Student: The target is a fimbrial assembly protein from Burkholderia sp. Bp8963: MYVSKPDGSTWYGTVELDAEDYTQQKFIKTLPVRVWTKRPDFNVMLMQPLKLSNGNYEMTHAKVALTSNAGDAEIAQGAPRKVTQVKLGSDGYDEVHNLKISVDVPIRQGAVSTNGSYSGGLVLMFEPAASAGGDTLPERGEPPFGK

The starting binder is an antibody Fv: VH: EVQLVESGGGLIQPGGSLRLSCVVSGFTVSDHYMSWIRQAPGKGLEWVSVILTDDFALYADSVKGRFTISRDSSQNTLYLQMNSLRAEDTAVYYCARFLDKGLAWGQGTLVTVSS VL: DIQMTQSPSPLSASVGDRVTITCQASQDVGDDLNWYQQKPGKAPKLLIHDADNLEAGVPSRFSGSGSGTDFTFTISSLQPEDIATYYCQQDLYLPLTFGGGTKVEIK

What does the site look like?

Tutor: Numbering runs sequentially along each chain; binder residues carry VH or VL, and the rest are the target's. The site includes Y2, R34, W36 and P128 on strands, with M1, K38, R39, S90 and D91 in loops. VH sits against R34, W36 and the D91 loop, while VL meets the N-terminus, K38, R39 and P128. Every structure and effect described here comes from computer prediction rather than measurement.

Student: How does a candidate with VH D31Y, VL L92Y and VL L94Q stack up against the start?

Tutor: Far behind, in the prediction. Originally, VH D31 hydrogen-bonds to S90 through the backbone, while CDR-L3's VL L92 and VL L94 pair backbones with M1 and rest on P128 and Y2/W36, respectively. The candidate has no reliable placement. Glutamine may suit that aromatic patch poorly, but no swap is isolated.

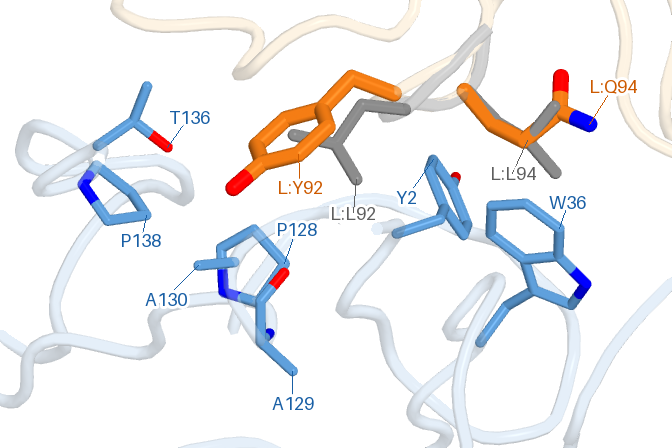
VL L92Y and VL L94Q overlaid on the earlier pose near Y2, W36 and P128, with old side chains gray, new ones orange and target residues blue. The close-ups each come from a single predicted structure, whose polar contacts are dashed; only those that persist from model to model count as bonds in the text.

Student: Is binding worse or better with VH L52F and VH F98N?

Tutor: Better, as modelled, making this the current lead. In CDR-H2, VH L52 only grazes the target, whereas phenylalanine packs against W36 and D94, plausibly filling spare room. In CDR-H3, VH N98 settles against D91, which the old ring hardly reaches. The pose moves, adding a backbone hydrogen bond between VH D100 and K38 but losing VH Y33's bond to W36.

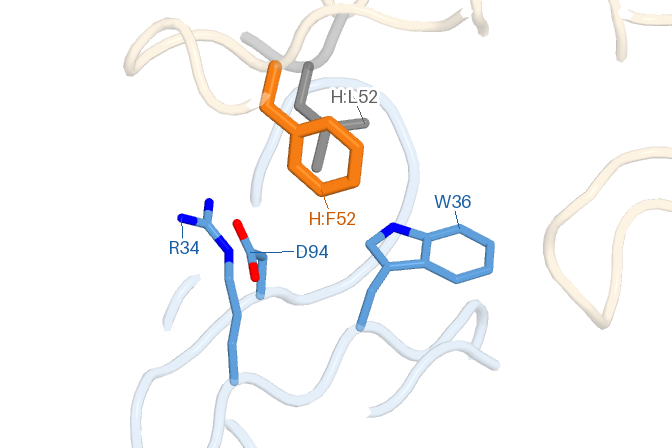
VH L52F beside R34, W36 and D94.

Student: Do VH Y33A, VL D91S and VL L92D disrupt association?

Tutor: Yes, severely, the prediction says, and no trustworthy pose emerges. Alanine removes the CDR-H1 ring lying against target D91, serine cannot keep VL D91's salt bridge to K38, and aspartate puts charge where leucine covers P128. Any of these could be costly.

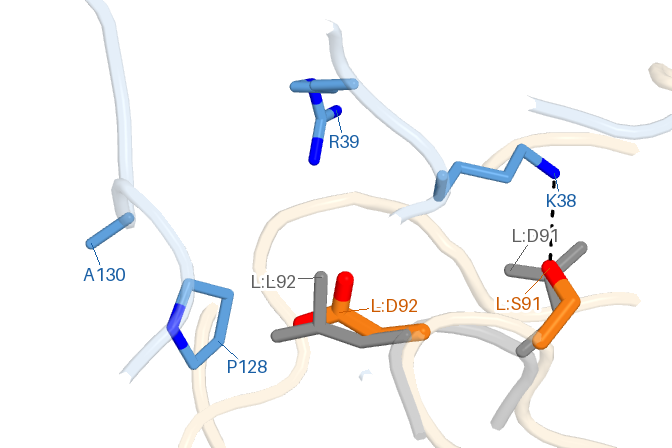
VL L92D and VL D91S near K38, R39 and P128.

Student: Do VH Y33N and VH L103F weaken binding?

Tutor: Yes, they are predicted to. Asparagine keeps tyrosine's contacts with S90 and D91, and in a shifted pose both it and VH N98 hydrogen-bond to D91. VH position 103 makes no lasting contact either way. The contacts leave the loss unexplained: extra hydrogen bonds guarantee nothing.

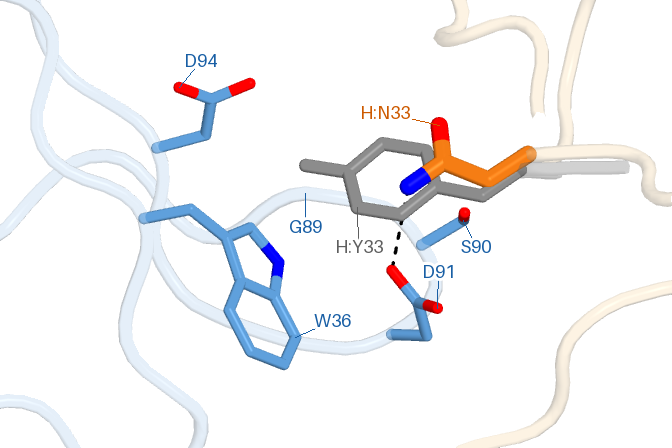
VH Y33N near W36, S90 and D91.

Student: Where do VH Y33L and VL L92F stand against the current lead?

Tutor: Behind it in computed binding. VH L33 leaves S90 and D91 for W36, and VH H32 takes up D91 as the pose adjusts. VL F92 keeps leucine's contacts with M1 and P128, so the larger ring finds no new partner.

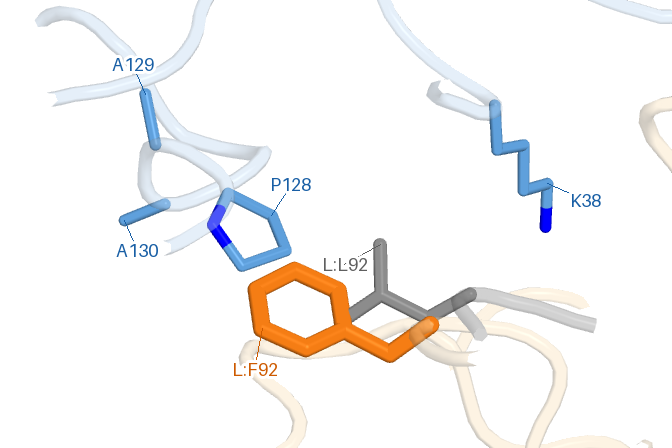
VL L92F near K38 and P128.

Student: Is binding worse or better with VH Y33L and VL L92I?

Tutor: Neither; it is predicted to be about unchanged, so the current lead stays. VH L33 now touches W36 and D91, and VL I92 adds K38 to the M1 and P128 contacts. VH H32 gains D91, but VH F52 leaves D94 and VH F56 leaves R34. Only VL position 92 differs from the previous candidate, suggesting that an aliphatic side chain fits there better than a ring.

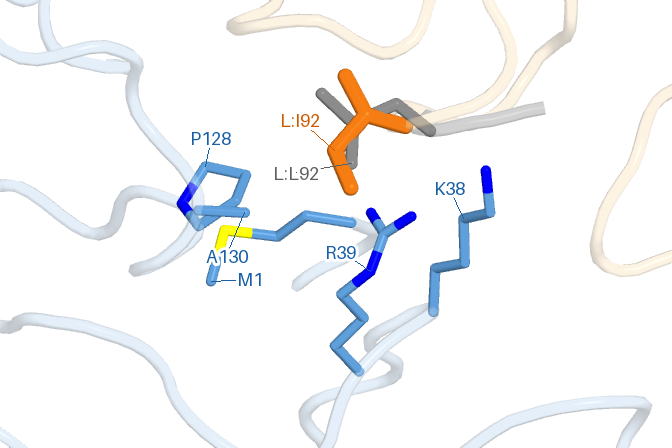
VL L92I near M1, K38 and P128.

Student: Does VH Y33L with VL D28N disrupt association?

Tutor: No, modelled association is essentially unaffected, and neither swap is kept. VH L33 packs on W36 and makes a backbone hydrogen bond to D91, with VH H32 again engaging D91. In CDR-L1, VL D28 merely brushes S131, and asparagine holds no contact. Leucine thus seems tolerable at VH position 33.

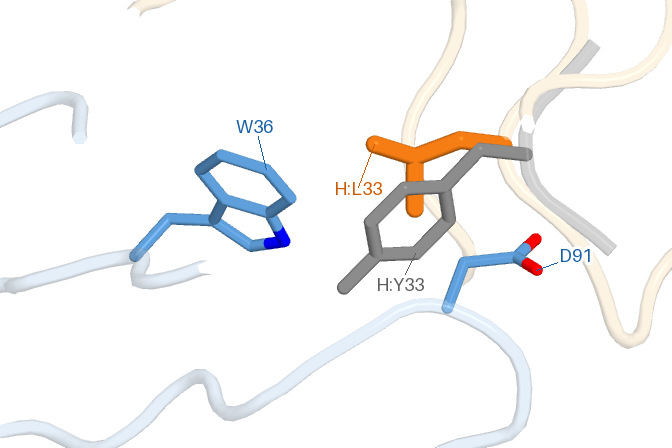
VH Y33L near W36 and D91, with the old binder overlaid on the new pose.

Student: Do VH K101D, VL G30F and VL L94I weaken binding?

Tutor: No, they strengthen predicted binding, and all three enter the current lead. VL G30 has no steady contact, but phenylalanine reaches R39, P128 and A129, plausibly burying more surface. VL I94 preserves leucine's contacts with M1, Y2 and W36, while VH position 101 stays off the target. The pose shifts, and VL D31 gains a salt bridge to R39. The new ring is a tempting explanation, but is never tried alone.

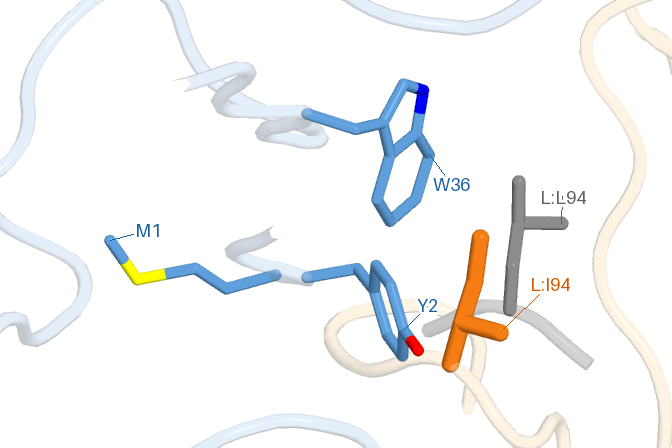
VL L94I beside M1, Y2 and W36.

Student: How do VH F56K and VH D100N compare with the current lead?

Tutor: They are predicted to trail it. CDR-H2's VH F56 spreads across P6, D7, G8 and R34; lysine keeps only D7 and R34, bringing positive charge beside an arginine. VH N100 retains the hydrogen bonds to K38 and G92 and removes a like-charge clash with D91. That relief apparently cannot make up for the missing ring.

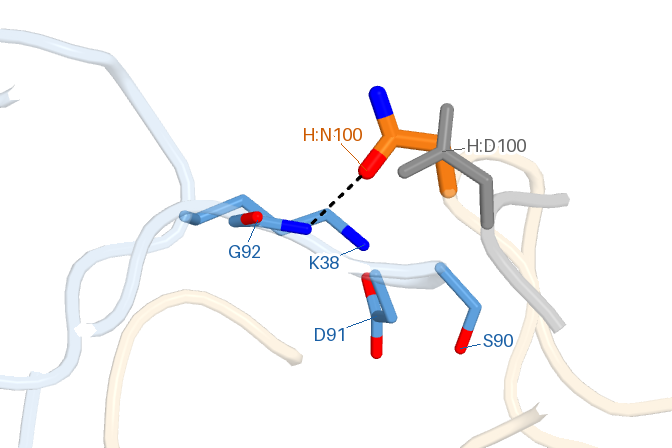
VH D100N near K38, D91 and G92.

Student: Is binding worse or better with VH L58Y, VH D100H and VL D32Q?

Tutor: Worse, by prediction. VH Y58 stays on Y2 and adds a hydrogen bond to S4. However, in the altered pose VH H100 keeps the K38 bond but loses the one to G92, and VL Q32 trades the R39 salt bridge for packing on K38. Those losses may outweigh the gain.

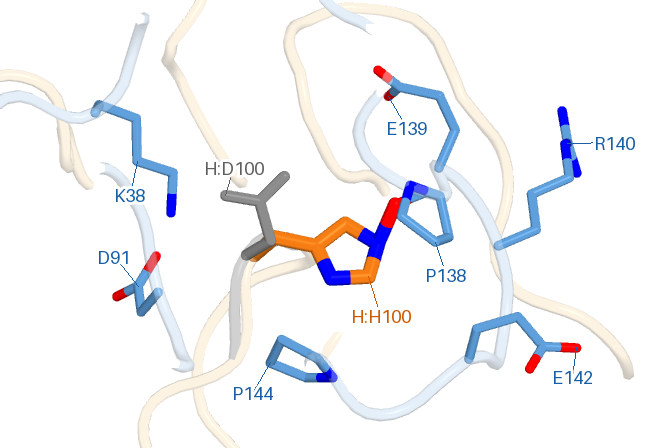
VH D100H near K38 and D91, with the old binder overlaid on the new pose.

Student: Do VH F56D and VL Q27E disrupt association?

Tutor: Yes, modelled association suffers greatly. VH D56 forms a salt bridge with R34, and VL E27 forms one with K147 where glutamine has no steady partner. Yet the pose moves, and the packing across P6, D7 and G8 disappears. Exposed salt bridges probably replace a broad ring contact poorly.

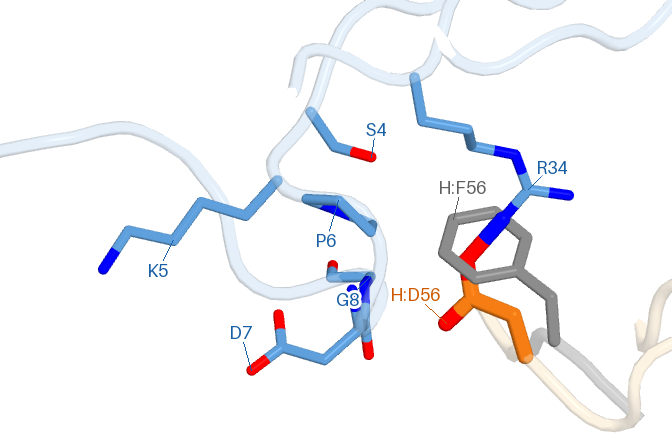
VH F56D near P6, D7, G8 and R34.

Student: Do VH L58I and VL Q27T weaken binding?

Tutor: No, computed binding strengthens, and this becomes the current lead. VH I58 packs on Y2 as leucine does, and VL position 27 remains clear of the target. VH F56 now also reaches Y2, while VH H32 leaves S90. Isoleucine's shape may help the neighbouring ring settle, though the swaps are not separated.

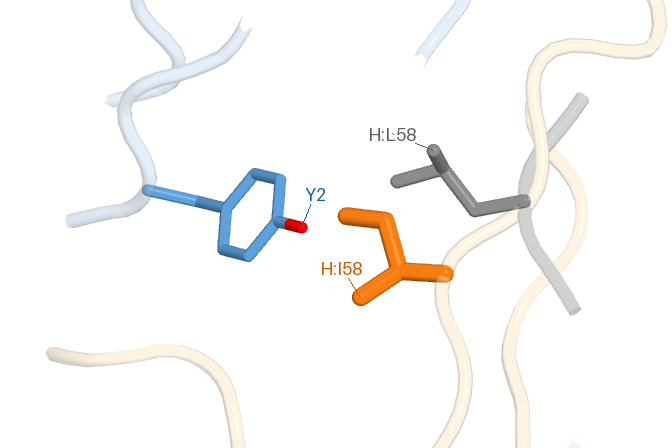
VH L58I beside Y2.

Student: How does the candidate with VH L99F and VL D32Y stack up?

Tutor: Behind the current lead in predicted binding. VH F99 makes a backbone hydrogen bond to K38, which leucine scarcely touches. VL Y32 packs on K38 and R39 and hydrogen-bonds to R39, but gives up the salt bridge. Both candidates that neutralise VL D32 fall back, hinting that its charge matters.

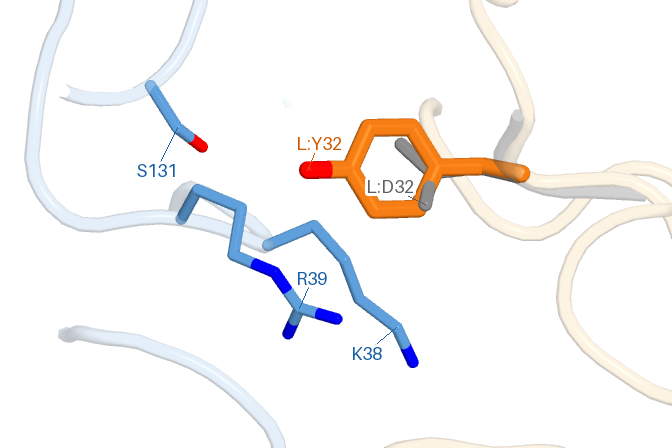
VL D32Y near K38 and R39, with the old binder overlaid on the new pose.

Student: Is binding worse or better with VH F56K, VL D91E and VL I94T?

Tutor: Much worse, as predicted, with no dependable pose to inspect. Lysine removes the ring spanning Y2, P6 to G8 and R34. Glutamate lengthens the acid paired with K38, and threonine offers Y2 and W36 less hydrophobic surface. Their separate costs are unknown.

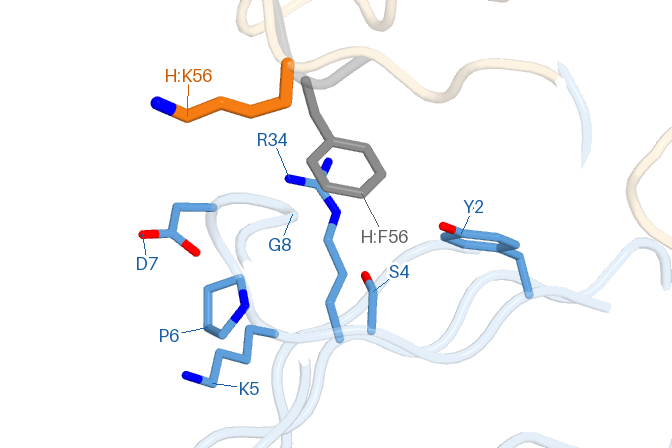
VH F56K overlaid on the earlier pose near Y2, P6, D7, G8 and R34.

Student: Which design comes out best overall?

Tutor: The one carrying VH L52F, L58I, F98N and K101D with VL Q27T, G30F and L94I. Its predicted binding is far better than the start's, and its interface is confidently modelled: VH: EVQLVESGGGLIQPGGSLRLSCVVSGFTVSDHYMSWIRQAPGKGLEWVSVIFTDDFAIYADSVKGRFTISRDSSQNTLYLQMNSLRAEDTAVYYCARNLDDGLAWGQGTLVTVSS VL: DIQMTQSPSPLSASVGDRVTITCQASTDVFDDLNWYQQKPGKAPKLLIHDADNLEAGVPSRFSGSGSGTDFTFTISSLQPEDIATYYCQQDLYIPLTFGGGTKVEIK

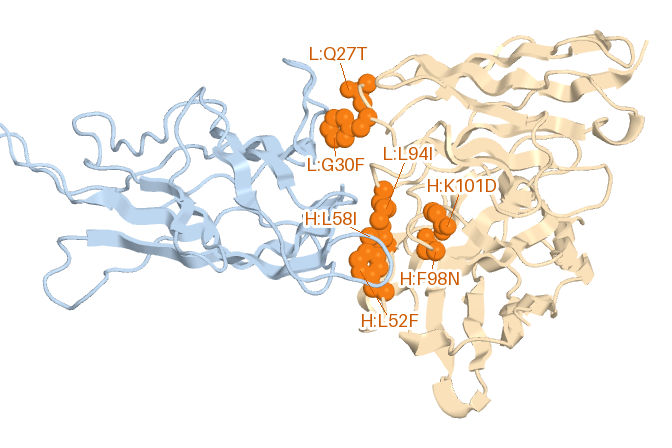
The whole final complex, target pale blue and binder pale orange, with side chains changed from the start as orange spheres.

Student: So what does this target want from a binder?

Tutor: The predictions favor hydrophobic coverage supported by well-placed acids, although the grouped swaps make each preference an inference. Aromatic rings suit VH 52 against W36, VH 56 across Y2, P6 to G8 and R34, and VL 30 beside R39 and P128. Aliphatic side chains suit VH 58 on Y2, and VL 92 and VL 94, whose backbones pair with M1. VH 33 takes tyrosine by the D91 loop and tolerates leucine.

The best design also keeps aspartates at VH 54, VL 32 and VL 91, facing R34, R39 and K38 respectively, and at VH 100, bonded to K38 and G92. The predictions argue against charge at VH 56, small residues at VH 33, rings or charge at VL 92, polar residues at VL 94, and neutralising the acids facing K38 and R39.